# A nanobody against Sediminispirochaeta acylphosphatase

The starting design was a 118-residue nanobody modelled against the strands and one helix of an acylphosphatase from Sediminispirochaeta.

Target: MNLAAYRITVSGRVQGVGFRYSAKLAADRARINGWVRNEYDGSVLLYAEGSLKACQTFIAWCRKGPSMARIDTVRVKEVSPEGIRGFSVRY

Starting nanobody: EVQLQESGGGLVQAGGSLRLSCAASGSLSKYEIAGWYRQAPGKQREVVAVILSSGSANYVDSVKGRFTISRDNAKNTVYLQMNSLKPEDTAVYYCNVQSAYLPLKEEWGKGTLVTVSS

Computed backbone of the complex, before any changes:
């Protein structure tokens, strides 16, 4: 299987707005495996692995976020696939 | 905000090669993600290849090993080298760039037609 894998860092008003829950729903719809967590600096960090198409769909979602979020930056870095199954919210 | 213009499309025999260029009207330095997408007749527009500002590139399986995406920020241009073309590669090819910072912008080119005959 040819997996793409990305670390995605989202900044703005992105914590306390349902971002992690919405990201899980979006990841499940796009068939993305990975995880999402809040960072101490107020950003949200995501790991996404899947097909290139699925990853691009998910990144497009991250650039919009849930309706209560204000997305200021979305930074993306390619990483090696971890091979994890499912998409989880981490704390 | 930049405007994108693709060039290099055309008619080519199966097995042939084409190089697409996507010239930006301004600097691409704030655009973290650049990519090529294609839309075949009657189908949705789909990603072909993506390259990050770091130079890291990814491809859909159907073109891996045959296509190479590159970017030259000094020339404000994104390229797609397409080798070993197949009739299934026939589509309008679109260039796309996405900024990492405010304003979060996504820009599309107008497309260039690639036709691969058997």
């Amino acid at each position: 299987m040819n997996l793409a894998a990305y670390r995605i860092t989202v900044s703005g008003r992105v914590q306390g707005v349902g971002f992690r829950y919405s990201a899980k729903l979006a990841a499940d719809r796009a068939r993305i495996n990975g995880w999402v967590r809040n960072e101490y600096d107020g950003s949200v960090l995501l790991y996404a692995e899947g097909s290139l198409k699925a990853c691009q769909t998910f990144i497009a979602w991250c650039r919009k976020g849930p309706s209560m979020a204000r997305i200021d930056t979305v930074r993306v870095k390619e990483v090696s696939p971890e091979g994890i199954r499912g998409f989880s919210v981490r704390y | 905000e930049v405007q994108l213009q693709e060039s290099g499309g055309g008619l080519v025999q199966a097995g042939g090669s084409l190089r697409l260029s996507c010239a930006a009207s301004g600097s691409l330095s704030k655009y973290e993600i650049a990519g090529w997408y294609r839309q075949a007749p009657g189908k949705q527009r789909e990603v072909v290849a993506v390259i990050l500002s770091s130079g890291s590139a990814n491809y859909v399986d159907s073109v891996k090993g045959r296509f190479t995406i590159s970017r030259d920020n000094a020339k404000n241009t994104v390229y797609l080298q397409m080798n070993s073309l197949k009739p299934e590669d026939t589509a309008v090819y679109y260039c796309n760039v996405q900024s990492a910072y405010l304003p979060l912008k996504e820009e599309w080119g107008k497309g260039t037609l690639v036709t691969v005959s058997s």

Numbering runs sequentially along each chain, not by an antibody scheme. The binder's CDR3 lay along the target strand around Asp72 and Val74, pairing backbone to backbone, and reached helical Arg63. CDR1 touched target Val76, while CDR2 and nearby framework covered target Tyr6, Leu52, Lys53 and Glu78.

All structures and outcomes here were computed rather than measured. Each mutant was compared with the baseline, the best design up to that point.

## Val50Ile and Leu102Asp

The binder bearing Val50Ile and Leu102Asp was predicted to stick far worse than the baseline, and no reliable pose emerged. Binder Val50 had rested on target Leu52 and Gln56, and binder Leu102 on target Asp72. Isoleucine may have crowded the helix, or the new aspartate may have been repelled by Asp72.

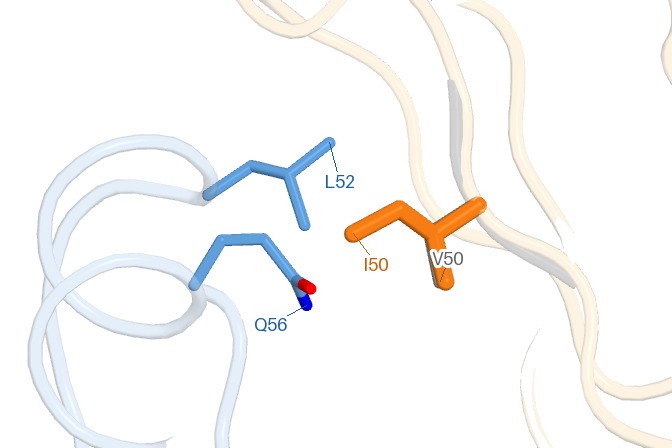
Val50Ile overlaid on the baseline pose, with the old side chain gray, the new one orange, and target Leu52 and Gln56 blue. These views use one predicted model apiece and draw its polar contacts as dashes; the text counts only contacts that most of the models share.

## Leu52Pro and Tyr101Thr

The computed effect of Leu52Pro with Tyr101Thr was strongly unfavorable, leaving the placement uncertain. Binder Leu52 had covered target Tyr6, Val76, Lys77 and Glu78, and binder Tyr101 had lain against target Thr73 and Arg75. Both replacements offered less surface, and proline could also have distorted CDR2.

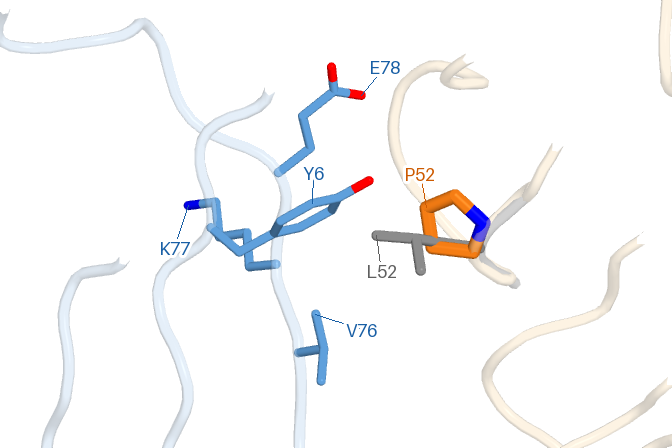
Leu52Pro overlaid on the baseline pose beside target Tyr6, Val76, Lys77 and Glu78.

## Ile33Thr and Asn58Val

Predicted affinity was much lower with Ile33Thr and Asn58Val, and the mutant had no dependable pose. Threonine offered less nonpolar surface to target Val76. Valine could not reproduce the hydrogen bonds from binder Asn58 to target Tyr6 and Glu78.

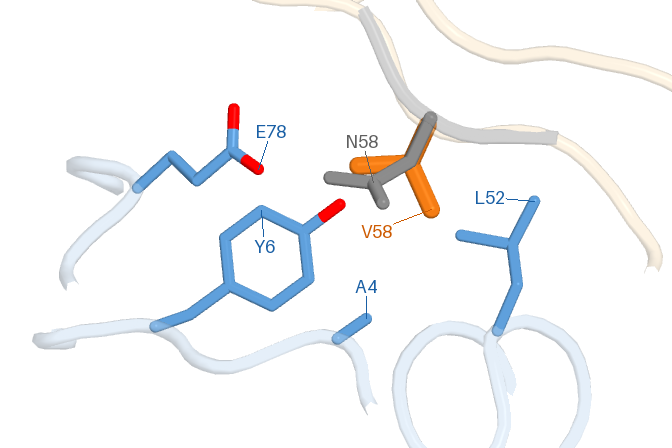
Asn58Val overlaid on the baseline pose beside target Tyr6, Leu52 and Glu78.

## Ala57Leu and Asn58Ser

The Ala57Leu, Asn58Ser mutant was modelled as a far weaker binder, without a convincing placement. Binder Ala57 had only grazed target Glu78. Serine kept position 58 polar but was perhaps too short to reach asparagine's partners, though the added leucine could also have interfered.

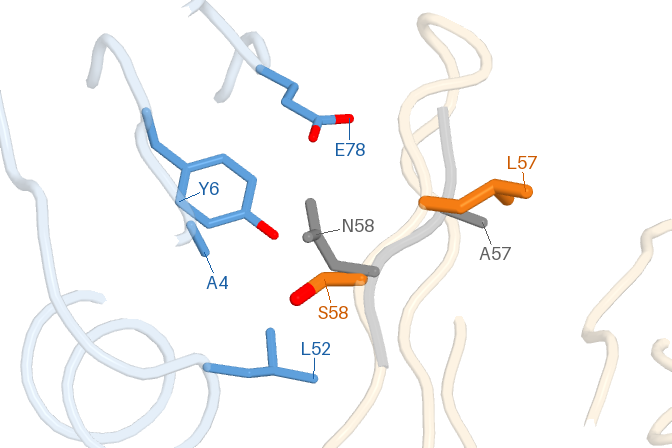
Asn58Ser and Ala57Leu overlaid on the baseline pose beside target Tyr6, Leu52 and Glu78.

## Leu102Phe and Leu104Gln

Leu102Phe with Leu104Gln was a large predicted regression, and docking became uncertain. The two binder leucines had lain against target Asp72 and Ile71, respectively. A rigid ring may have fitted poorly beside the paired backbones, while glutamine was a more polar partner for Ile71.

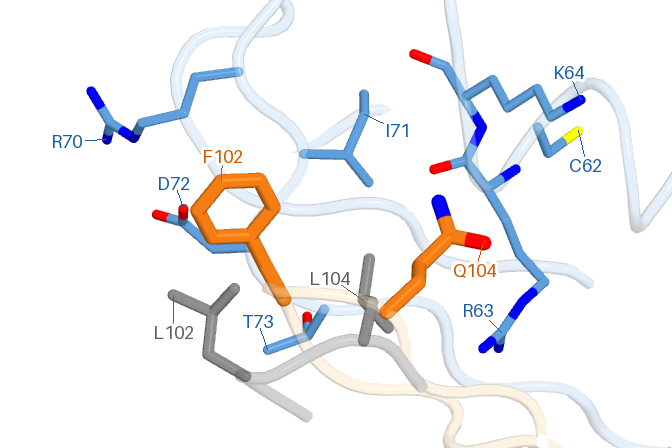
Leu104Gln and Leu102Phe overlaid on the baseline pose beside target Arg63, Ile71 and Asp72.

## Tyr59Leu and Lys105Gln

With Tyr59Leu and Lys105Gln, the modelled complex stayed about as strong as before. Binder position 59 only brushed target Leu52 either way. Position 105 kept its hydrogen bond to target Arg63, plausibly because that bond used the binder's backbone. Binder Gln98 gained a bond to Arg63 without evident benefit, and the swaps were not kept.

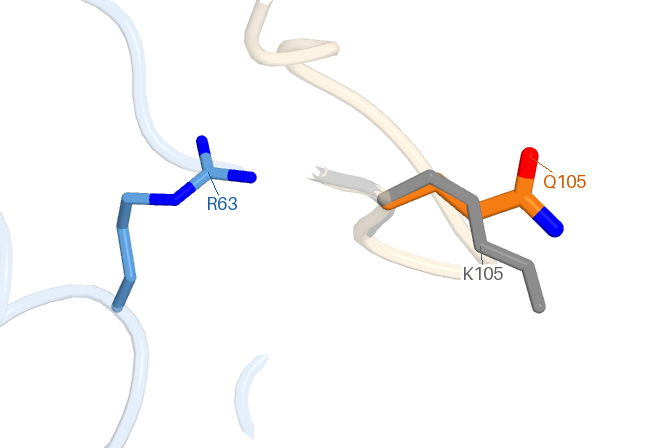
Lys105Gln beside target Arg63.

## Tyr101Gly and Leu102Met

The binder carrying Tyr101Gly and Leu102Met was expected to hold on far less well, and its pose was unresolved. Glycine removed the ring lying on target Thr73 and Arg75. Together with the flexible methionine, it may have loosened the stretch of CDR3 that paired with the target strand.

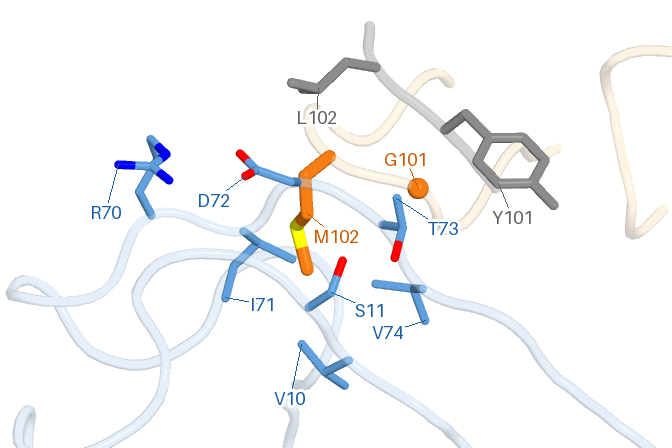
Tyr101Gly and Leu102Met overlaid on the baseline pose along target Ile71 to Val74.

## Glu32Arg and Asn58Tyr

Glu32Arg with Asn58Tyr had a very unfavorable predicted effect and gave no trustworthy pose. Binder Glu32 had scarcely touched target Val76, but arginine would have brought positive charge near target Arg75. Tyrosine may have been too bulky for asparagine's place among target Tyr6, Leu52 and Glu78.

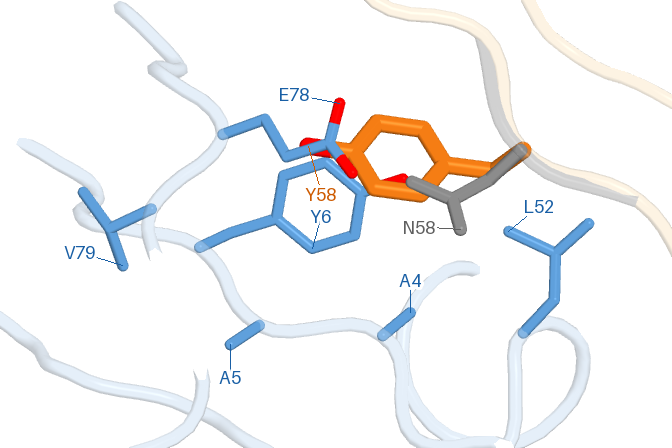
Asn58Tyr overlaid on the baseline pose beside target Tyr6, Leu52 and Glu78.

## Leu52Glu and Tyr101Asp

With Leu52Glu and Tyr101Asp, computed affinity fell steeply, and no clear placement remained. Both swaps traded a broad packing surface for a carboxylate, one of them near target Glu78. Any attraction to target Lys77 or Arg75 apparently failed to compensate.

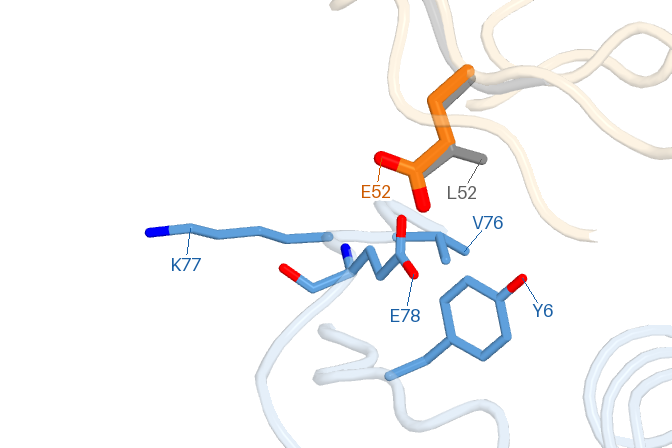
Leu52Glu overlaid on the baseline pose beside target Tyr6, Val76, Lys77 and Glu78.

## Asn58Ser and Leu104Arg

The Asn58Ser, Leu104Arg mutant was a much weaker binder in the prediction and could not be placed reliably. Serine again shortened the binder's reach toward target Tyr6 and Glu78, while arginine replaced a nonpolar contact on target Ile71 with a charge near target Arg63. Two failures with serine cast suspicion on it without isolating it.

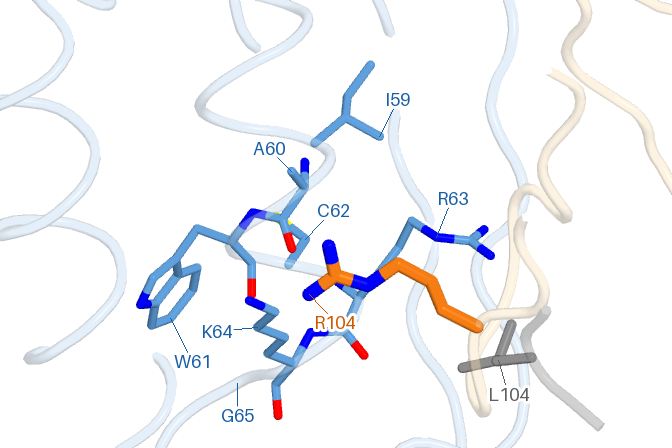
Leu104Arg overlaid on the baseline pose beside target Ile59, Arg63 and Lys64.

## Ser99Gly and Pro103Asp

Ser99Gly with Pro103Asp was a predicted improvement and became the baseline. Binder position 99 kept its backbone hydrogen bond to target Arg63, and position 103 made no steady contact before or after.

The changes appeared in neighboring residues. Binder Leu102 gained packing on target Arg63 and Ile71, and binder Ala100 on target Arg75. Meanwhile binder Tyr101 stopped packing on Arg75, Leu104 left Ile71, and Lys105 lost its bond to Arg63. Adding glycine and removing proline both free the backbone, so either may have let CDR3 settle differently.

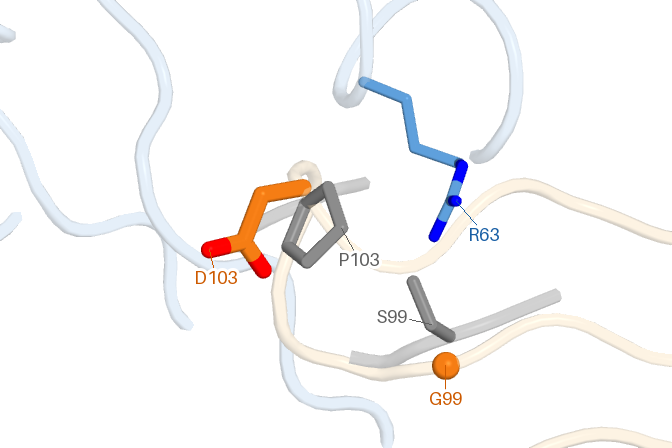
Ser99Gly and Pro103Asp with target Arg63.

## Glu32Gln and Tyr59Gly

Owing to Glu32Gln and Tyr59Gly, the modelled complex strengthened, and both swaps were carried forward. In the preceding baseline, binder Glu32 had packed on target Arg75 and hydrogen-bonded to the Val76 backbone. Gln32 kept those contacts, added a bond to the target's Val74 backbone and packed on Val76. An amide can donate as well as accept hydrogen bonds, which plausibly suited this exposed strand.

Binder Gly59 remained marginal to target Leu52, though its contribution could not be separated. The gain came despite binder Asn58 losing its bond to target Tyr6 and binder Lys64 leaving target Asn2.

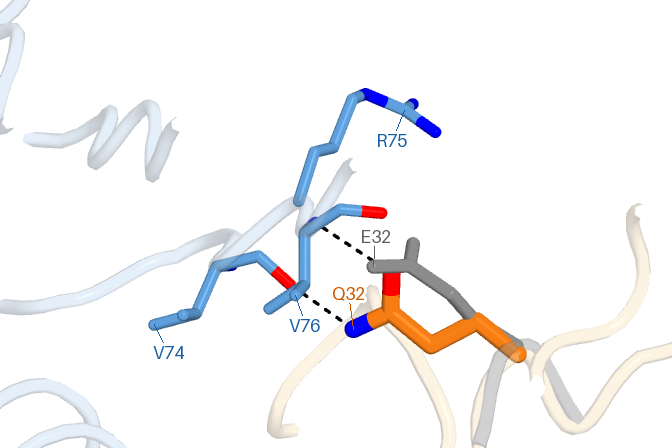
Glu32Gln beside target Val74, Arg75 and Val76.

## Gly99Ala and Leu102Tyr

The binder bearing Gly99Ala and Leu102Tyr was predicted to stick far worse than the new baseline. Both positions kept their backbone hydrogen bonds, but Tyr102 lost all the packing that leucine had made on target Arg63 and Ile71 through Val74. The ring probably did not fit there, although alanine may also have restricted the loop.

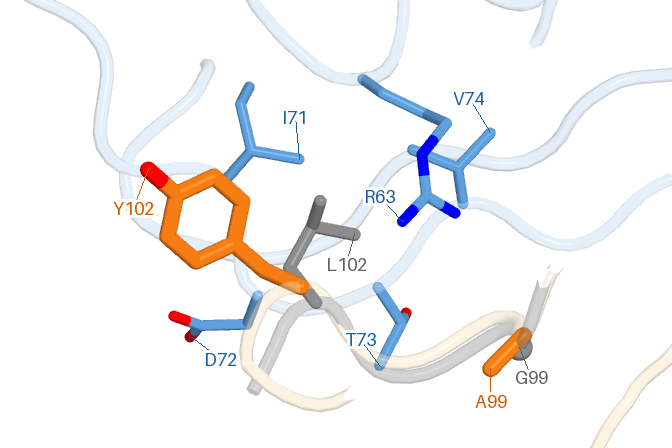
Leu102Tyr and Gly99Ala beside target Arg63 and Ile71 to Val74.

## Ser56Tyr and Tyr101Leu

The computed effect of Ser56Tyr with Tyr101Leu was sharply unfavorable, with no credible pose. Binder Ser56 had hydrogen-bonded to target Glu78, where a large ring may have lacked room. Leucine could replace neither the flat face of binder Tyr101 on target Thr73 nor the hydrogen bond it now made to target Arg75.

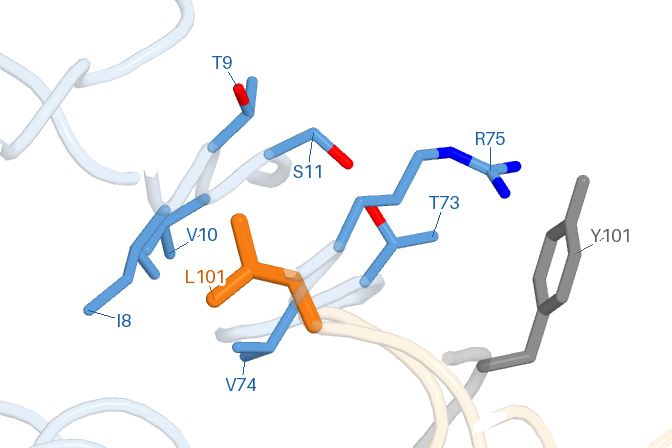
Tyr101Leu overlaid on the baseline pose beside target Thr73, Val74 and Arg75.

## Asn58Met and Ala100Tyr

Predicted affinity was far lower with Asn58Met and Ala100Tyr, and the pose was again uncertain. Methionine gave up the amide that bonded to target Glu78. Binder Ala100 had paired with the target's Val74 backbone and lain against Arg75, a close approach that tyrosine may have obstructed.

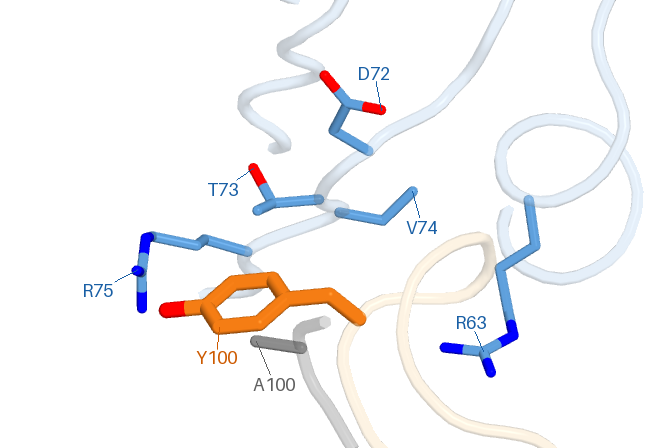
Ala100Tyr overlaid on the baseline pose beside target Thr73, Val74 and Arg75.

## Ile33Phe and Leu102Asp

The Ile33Phe, Leu102Asp mutant was modelled as a much weaker binder. Binder Phe33 kept contact with target Val76 and also reached Ile59. Binder Asp102 retained the backbone pairing with target Asp72 but none of leucine's packing, and binder Ala100 came away from target Arg75. Those losses, with like charges brought close, probably outweighed the added contact.

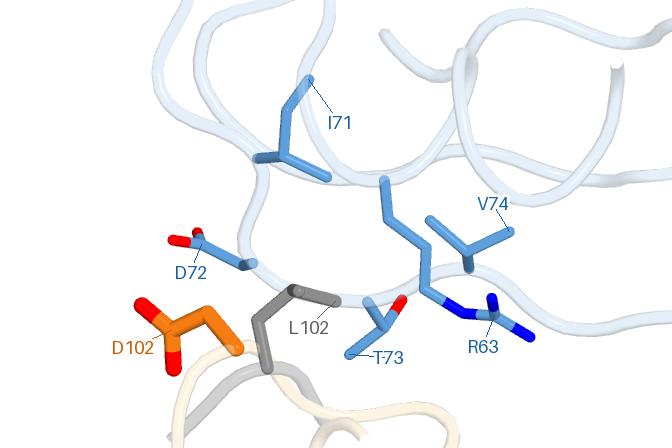
Leu102Asp beside target Arg63 and Ile71 to Val74.

## The resulting design

The best design combined Glu32Gln, Tyr59Gly, Ser99Gly and Pro103Asp. It was predicted to bind far better than the start, with a confidently modelled interface.

Final nanobody: EVQLQESGGGLVQAGGSLRLSCAASGSLSKYQIAGWYRQAPGKQREVVAVILSSGSANGVDSVKGRFTISRDNAKNTVYLQMNSLKPEDTAVYYCNVQGAYLDLKEEWGKGTLVTVSS

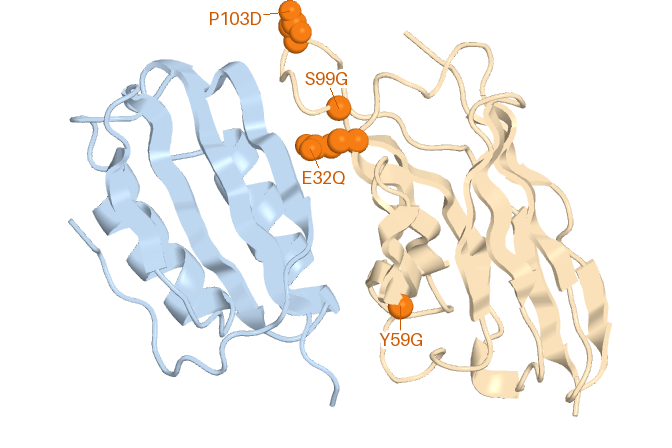
The final complex, with the target pale blue, the binder pale orange and the changed side chains as orange spheres.

## What the target wants

Because every swap came in a pair, these preferences are inferences. The predictions favored a CDR3 paired through its backbone with target Asp72 and Val74, with a small alanine at binder position 100, tyrosine at 101 against target Thr73 and Arg75, and leucine at 102 between target Arg63 and the strand. Glycine at 99 together with aspartate at 103 appeared to support that arrangement.

Elsewhere on the binder, they favored glutamine at 32 for the target's exposed backbone, aliphatic side chains at 33, 50 and 52, and small polar Ser56 and Asn58 to bond with target Glu78. Position 59, and position 105 in the starting loop, seemed tolerant.

They disfavored acidic or aromatic residues at 102, bulk at 56 or 100, and every replacement tried at 52, 58 or 101. In the models, preserved backbone hydrogen bonds were not enough once the side-chain packing around them was lost.